Scientist: How does a nanobody grip a surface that mixes nonpolar side chains with acidic ones? It has to cover the former without burying the latter unpaired. The target is a bacterial protein annotated as a probable addiction module antidote.

Target sequence: MAKKLHIDDLSDFDPAKLLKDDEDIAAYLTVVLEENDPALLAAALGDIAKAKGMTDIARATGLSREALYRALKPTAKPRFDTISRVCTALGVKLVAEPIHTH

Starting nanobody: QVQLVESGGGLVQPGGSLRLSCAASGFTSGRSFMYWVRQAPGKGPEWLSHMIVAIGSTKYTDSVKGRFTISRDNAKNTLYLQMNSLKPDDTAVYYCVATDLYPLSKIYWGQGTQVTVSS

Predicted structure:
Amino acid sequence: MAKKLHIDDLSDFDPAKLLKDDEDIAAYLTVVLEENDPALLAAALGDIAKAKGMTDIARATGLSREALYRALKPTAKPRFDTISRVCTALGVKLVAEPIHTH
Amino acid sequence: QVQLVESGGGLVQPGGSLRLSCAASGFTSGRSFMYWVRQAPGKGPEWLSHMIVAIGSTKYTDSVKGRFTISRDNAKNTLYLQMNSLKPDDTAVYYCVATDLYPLSKIYWGQGTQVTVSS
């Protein structure tokens, strides 16, 4: 008889803890940006902000906690200055690379 | 649908080596995070290593750093864990774990593969 797996123990695994530093966050956001989907970007930033502490991120961006939640919902279309301020609060800067369309 | 299938487990003597494989399918992109997690008898799950697939970035827990190496074959969409210098304490069920790009709370688990290190 195979040993029973303790699924409840496995459900405590928190993938947000696997974004361990600014490098992981930057790598994740780079992948998200490659999708060219602004709604996905807003949602991804929301998930990261929740994992890092929404109150702290709101303070660093100068937004109320409620305004930050609304800006980073999956259906939101935040202004670019909001995106930039959230990235800065997370320790990430945005850079441009050519698409090589020549 | 997402599927993760581990293989390569078995019985090995202390000091030996094994290579685990995890064949992944059903993801909407190859830009997921992939992980190795193990669970020893009577213990909770332990994160060992992860890879951010799109850029090849890797990290390891201290107890396996220098002994285990995570890698990926992008063409086969297969994640590997090379385990060297195995110890009896490494005895566990080893799981391949992945998240989709979004939401991060959506976690996929393989069935696990048993690794037994005995003298």

Colleague: Every structure and outcome here is predicted, and none rests on a binding measurement. Numbering runs sequentially along each chain, with no antibody scheme. Mutations are always in the binder, and each variant is compared with the running best, initially the starting design.

Scientist: Take Y35S/Y102P. Binder Y35 in CDR1 rests on target L18, and Y102 in CDR3 on target L40, A43, A44 and D47. Could this weaken the interaction?

Colleague: Unlikely; predicted binding stays similar, and neither mutation is kept. Serine hardly reaches L18, while proline meets target Y28, V32, A43 and A44. New packing may offset what is lost.

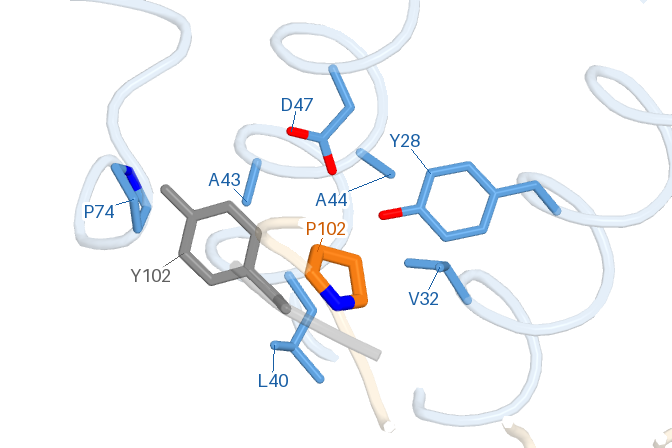
Y102P beside target Y28, V32, L40, A43, A44 and D47, with the old side chain gray, the new one orange and target residues blue. Each close-up shows one of several predicted models, with close polar atoms joined by dashes; only those that persist from model to model count as bonds in the text.

Scientist: R31Y changes a CDR1 arginine with no steady target contact. Does it undermine what the starting design does well?

Colleague: No, it keeps pace in the predictions. Tyrosine lies against target V31, but that apparently adds little, so arginine stays.

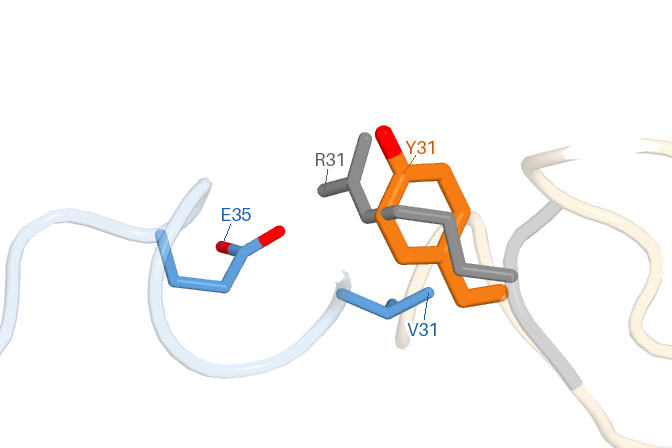
R31Y near target V31 and E35.

Scientist: Also in CDR1, F33 sits against target L19 and Y28. In which direction does F33I push binding?

Colleague: Upward, as modelled, making this the running best. Isoleucine only grazes those residues, while binder V97 gains packing on target F13 and binder H50 hydrogen-bonds to target D24. That bond also appears in both previous variants, so it is a poor explanation alone. Perhaps the smaller side chain lets its neighbours settle.

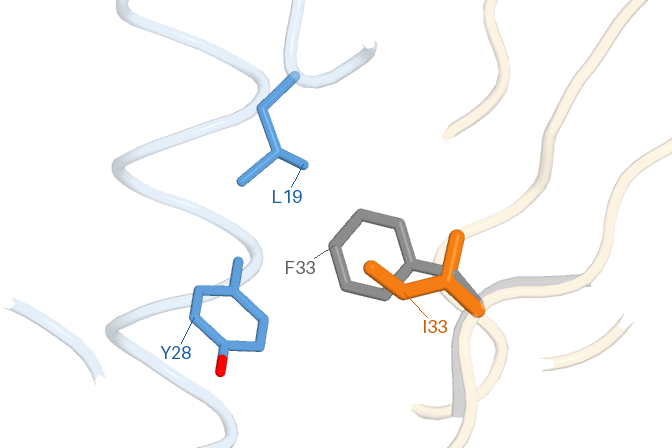
F33I near target L19 and Y28.

Scientist: V97I/Y102D alters two CDR3 residues, the valine on target F13 and the tyrosine spanning target L40 to D47. Is predicted binding stronger or weaker?

Colleague: Weaker, so both are dropped. Isoleucine still meets F13, but aspartate finds no stable partner. A short acid probably suits a mostly nonpolar patch beside D47 poorly, though the two mutations aren't tested separately.

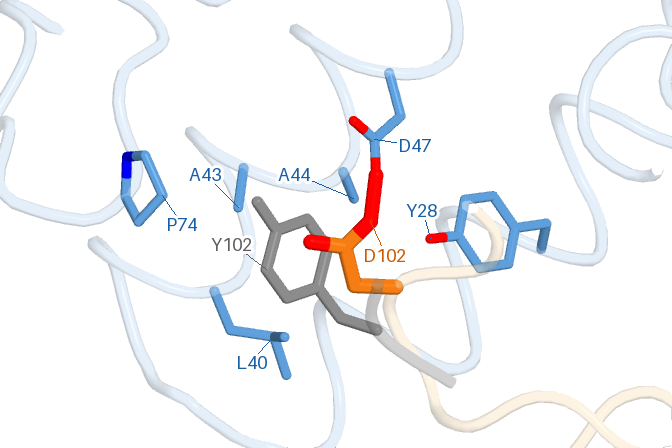
Y102D with target Y28, L40, A43, A44 and D47.

Scientist: In CDR2, I55 covers target A27, T30 and V31, and S57 just brushes A27. Could I55V/S57H weaken the interaction?

Colleague: Unlikely; it is expected to strengthen it, and both join the running best. Valine keeps V31. Histidine lies along target E23, D24 and A27 and hydrogen-bonds to D24, which loses its salt bridge with binder K59. A ring offering both packing and a hydrogen bond plausibly suits this acidic helix, but the credit belongs to the pair.

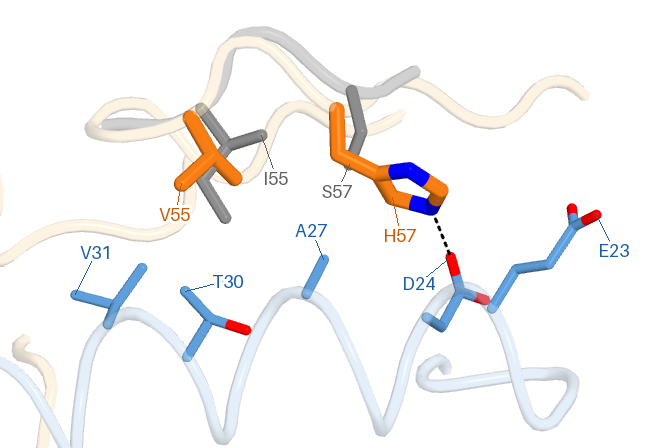
I55V/S57H with target E23, D24, A27, T30 and V31.

Scientist: Binder I33 now contacts target Y28, and V55 target V31. Does I33G/V55M undermine the running best?

Colleague: Yes, severely in the predictions, and neither is kept. Glycine makes no lasting contact, methionine meets target A27 instead of V31, and binder I52 comes off Y28. Removing the side chain at 33 may leave a gap and loosen the loop, though methionine could contribute.

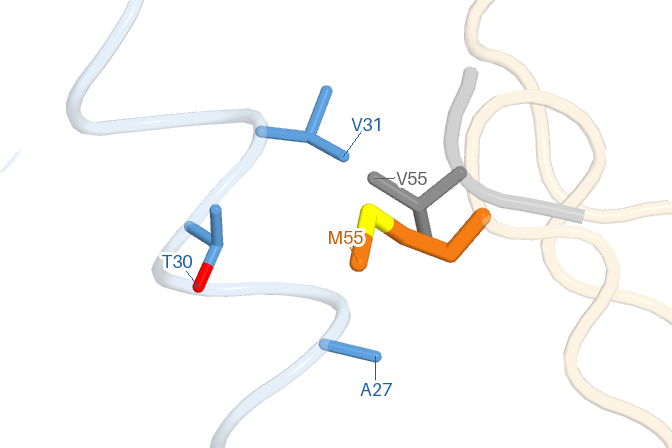
V55M near target A27, T30 and V31.

Scientist: Next is Y102N/L104M in CDR3. The tyrosine lies on its target patch from L40 to D47, and the leucine on target A16 and Y28. Which way does binding move?

Colleague: Downward, by prediction, so the running best stands. Methionine keeps leucine's partners and adds target P15, but asparagine retains only L40. Poorer coverage of that patch is a likely cost, although methionine cannot be cleared.

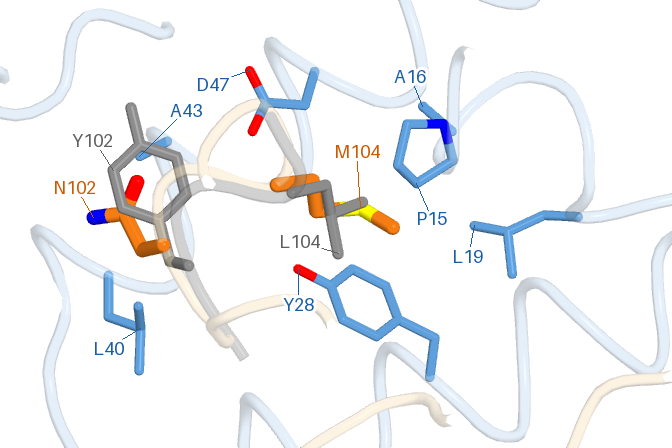
Y102N/L104M with target P15, A16, Y28, L40, A43 and D47.

Scientist: I52 in CDR2 rests against target A27 and Y28. Pick the word for I52D: stronger or weaker?

Colleague: Far weaker, as computed, and it is discarded. Aspartate keeps A27 but loses Y28, and binder V55 leaves target V31. A new salt bridge from binder R31 to target E34 doesn't compensate. Burying a carboxylate against nonpolar surface, near target D24, is probably expensive.

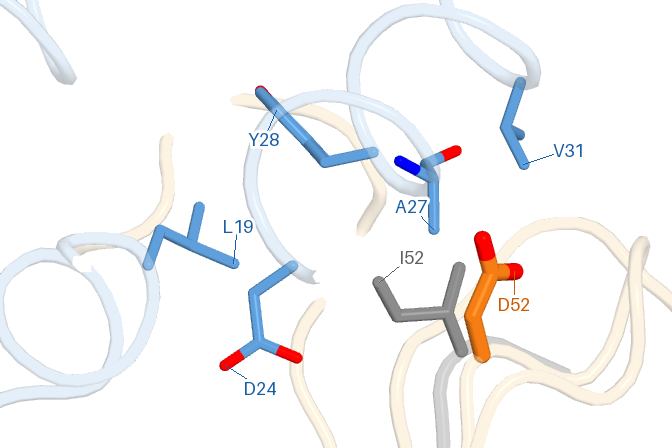
I52D with target L19, D24, A27, Y28 and V31.

Scientist: What about L104F alone, replacing the leucine on target A16 and Y28? Could it weaken the interaction?

Colleague: Yes, the prediction is weaker binding, so leucine stays. Phenylalanine keeps both partners and adds target P15 and D47, but binder Y102 loses D47 and binder V55 loses target V31. The ring may gain its contacts by displacing its neighbours.

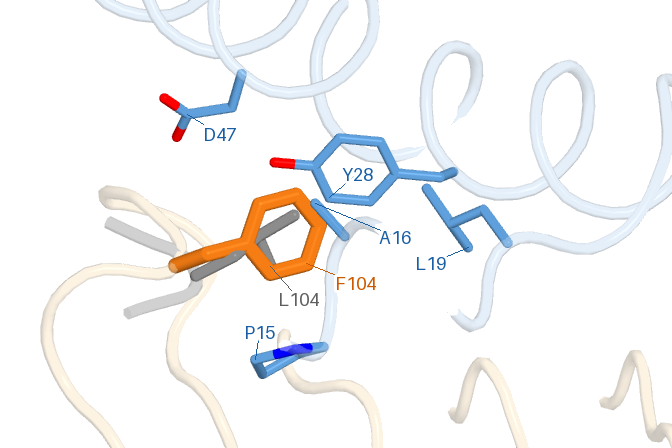
L104F with target P15, A16, L19, Y28 and D47.

Scientist: K106W replaces a CDR3 lysine that has no steady partner on the target. Does it undermine the running best?

Colleague: No, it is predicted to build on it and is carried forward. Tryptophan lies across target K4, L5 and H6, binder S105 meets H6, and binder V2 forms a backbone hydrogen bond with target A2. Some framework contacts with target L5, I7 and L10 go. The broad indole likely gives the target's N-terminal strand a surface to settle on, and removing a positive charge near its lysines may help.

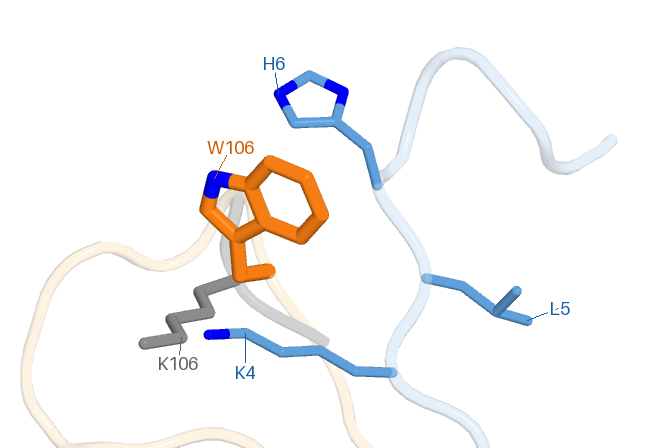
K106W with target K4, L5 and H6.

Scientist: Now Y102F/L104Y. Binder Y102 still spans target L40 to D47, and L104 touches target P15, A16 and Y28. In which direction does this push binding?

Colleague: Sharply downward in the model, and neither is retained. Phenylalanine meets only target V32 and L40. The new tyrosine hydrogen-bonds to A16's backbone and touches D47, but gives up P15 and Y28. As with L104F, a ring seems awkward at 104, though the lost hydroxyl at 102 may matter too.

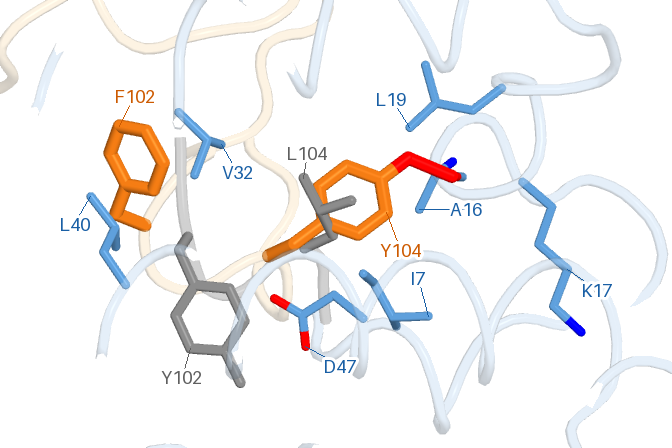
Y102F/L104Y with target A16, V32, L40 and D47.

Scientist: L101 in CDR3 nestles against target Y28, V31, V32 and E35, and its backbone hydrogen-bonds to Y28. Is L101N stronger or weaker?

Colleague: Predicted binding is much weaker, so leucine remains. The backbone bond survives, but the side-chain packing vanishes, and binder Y102 and L104 lose contacts too. Asparagine is similar in size but polar, which suggests that nonpolar burial here anchors the loop.

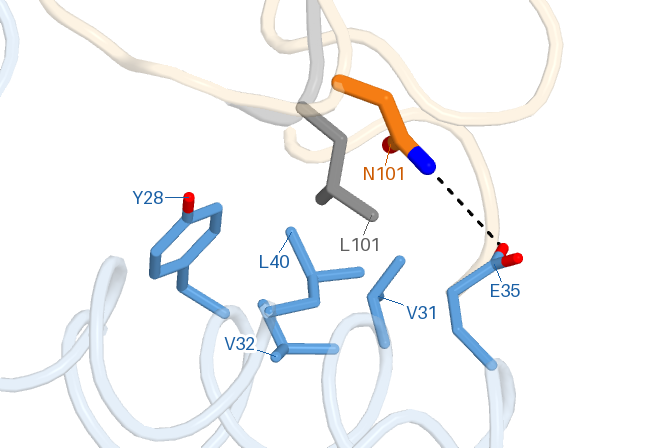
L101N with target Y28, V31, V32 and E35.

Scientist: Binder H57 lies along target E23, D24 and A27 and hydrogen-bonds to D24, while W106 covers target K4 to H6. Could H57F/W106L weaken the interaction?

Colleague: Yes, greatly, according to the model, and both are rejected. Phenylalanine preserves the packing but cannot make the hydrogen bond. Leucine has no steady hold on the strand, and binder V2's bond to target A2 disappears. Either loss could be responsible.

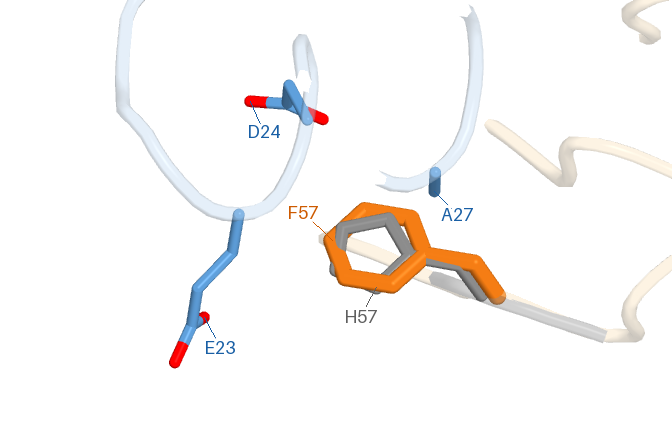
H57F with target E23, D24 and A27.

Scientist: G30R/L101I changes a CDR1 glycine without a steady target contact, and the leucine on target Y28, V31, V32 and E35. Does it undermine the running best?

Colleague: No, predicted binding improves, and both are carried forward. Arginine forms a salt bridge with E35. Isoleucine gives up E35 but keeps the other packing and the backbone bond. The acid gains a charged partner while the nonpolar patch stays covered, which may explain the pair's benefit.

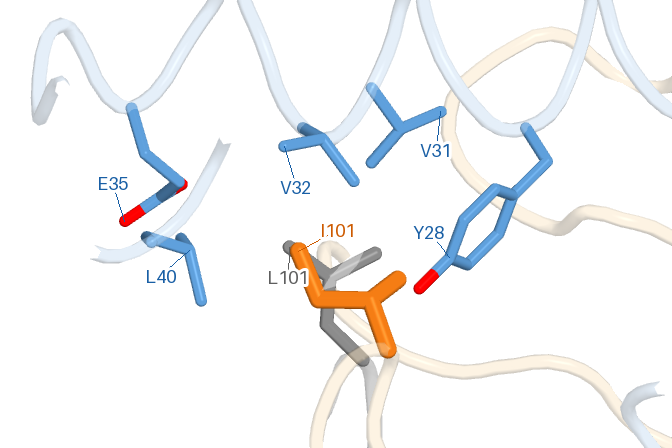
L101I with target Y28, V31, V32 and E35.

Scientist: Y108 in CDR3 leans on target K4. Which way does Y108D push binding?

Colleague: Downward, as predicted, so tyrosine stays. Aspartate does form a salt bridge with K4, but the binder shifts position and its V2 and L4 lose target A2. An exposed ion pair, competing with water, may be worth less than the packing it replaces.

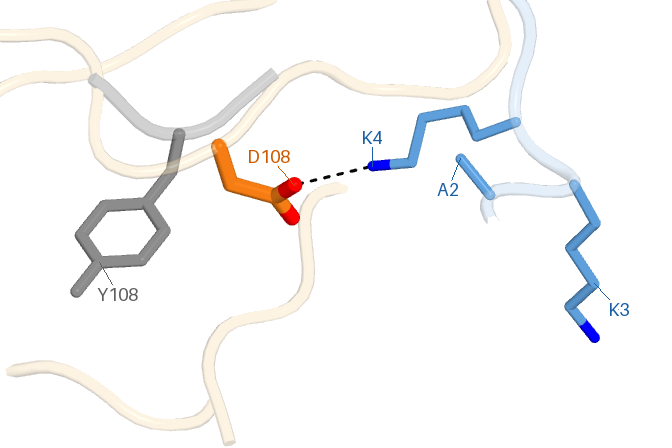
Y108D with target A2, K3 and K4.

Scientist: Binder V55 touches target A27 and V31, and I101 holds target Y28, V31 and V32. Is V55I/I101T stronger or weaker?

Colleague: Much weaker in the predictions, and neither is kept. Isoleucine at 55 meets only A27, and threonine loses all steady contact, including the backbone bond. Together with L101N, this points to a need for a sizeable nonpolar side chain at 101, though V55I may share the blame.

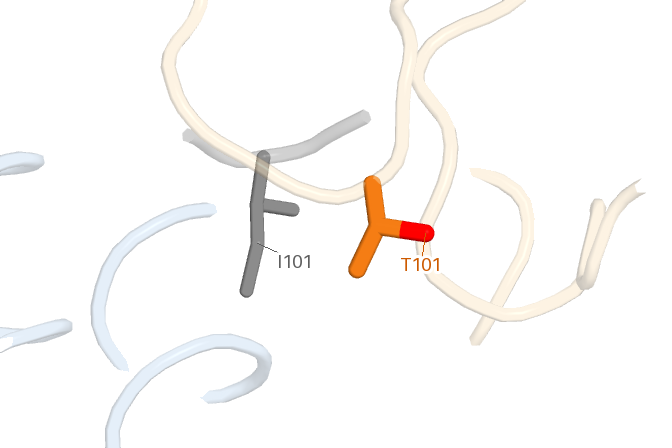
I101T, with the earlier binder laid onto the new pose and no target residues drawn.

Scientist: Which design comes out best overall?

Colleague: The one carrying G30R/F33I/I55V/S57H/L101I/K106W. It is predicted to bind far better than the start, with a confidently modelled interface.

Its sequence: QVQLVESGGGLVQPGGSLRLSCAASGFTSRRSIMYWVRQAPGKGPEWLSHMIVAVGHTKYTDSVKGRFTISRDNAKNTLYLQMNSLKPDDTAVYYCVATDIYPLSWIYWGQGTQVTVSS

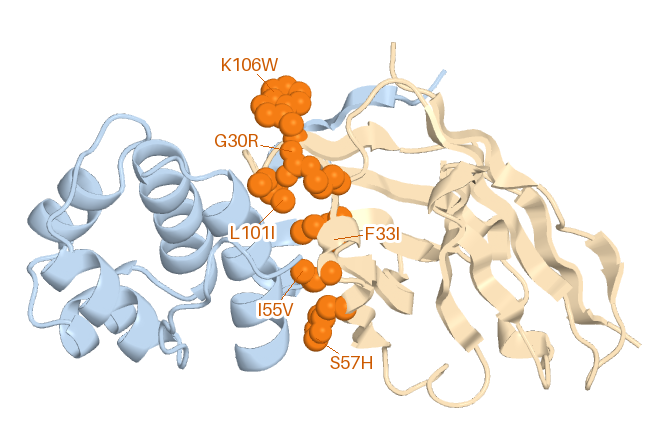
The whole final complex, with the target pale blue, the binder pale orange and side chains that differ from the start as orange spheres.

Scientist: So what does this target want from a binder?

Colleague: The predictions favor an aliphatic core around target A27, Y28, V31 and V32: isoleucine at binder 33 and 52, valine at 55, isoleucine or leucine at 101, and leucine at 104. Binder Y102 covers the patch around target L40 and A43, where proline is tolerated in one paired variant.

At the target's N-terminal strand they favor the aromatic side chains of binder W106 and Y108, with backbone hydrogen bonds from binder V2, S105, I107 and W109. Binder Y35, V37, V97 and W109 surround target F13.

The target's acids appear best served by hydrogen-bond donors and positive charges: binder H50 and H57 at D24, K59 at D21 and E23, and R30 and R31 at E35. The support for H57 and R30 comes only from paired mutations.

The predictions disfavor polar residues at binder 101, aspartate at 52 or 108, and rings at 104. Less certainly, they disfavor glycine at 33 and short polar side chains at 102. A new salt bridge or extra contact is not expected to pay if it disrupts the packing already in place.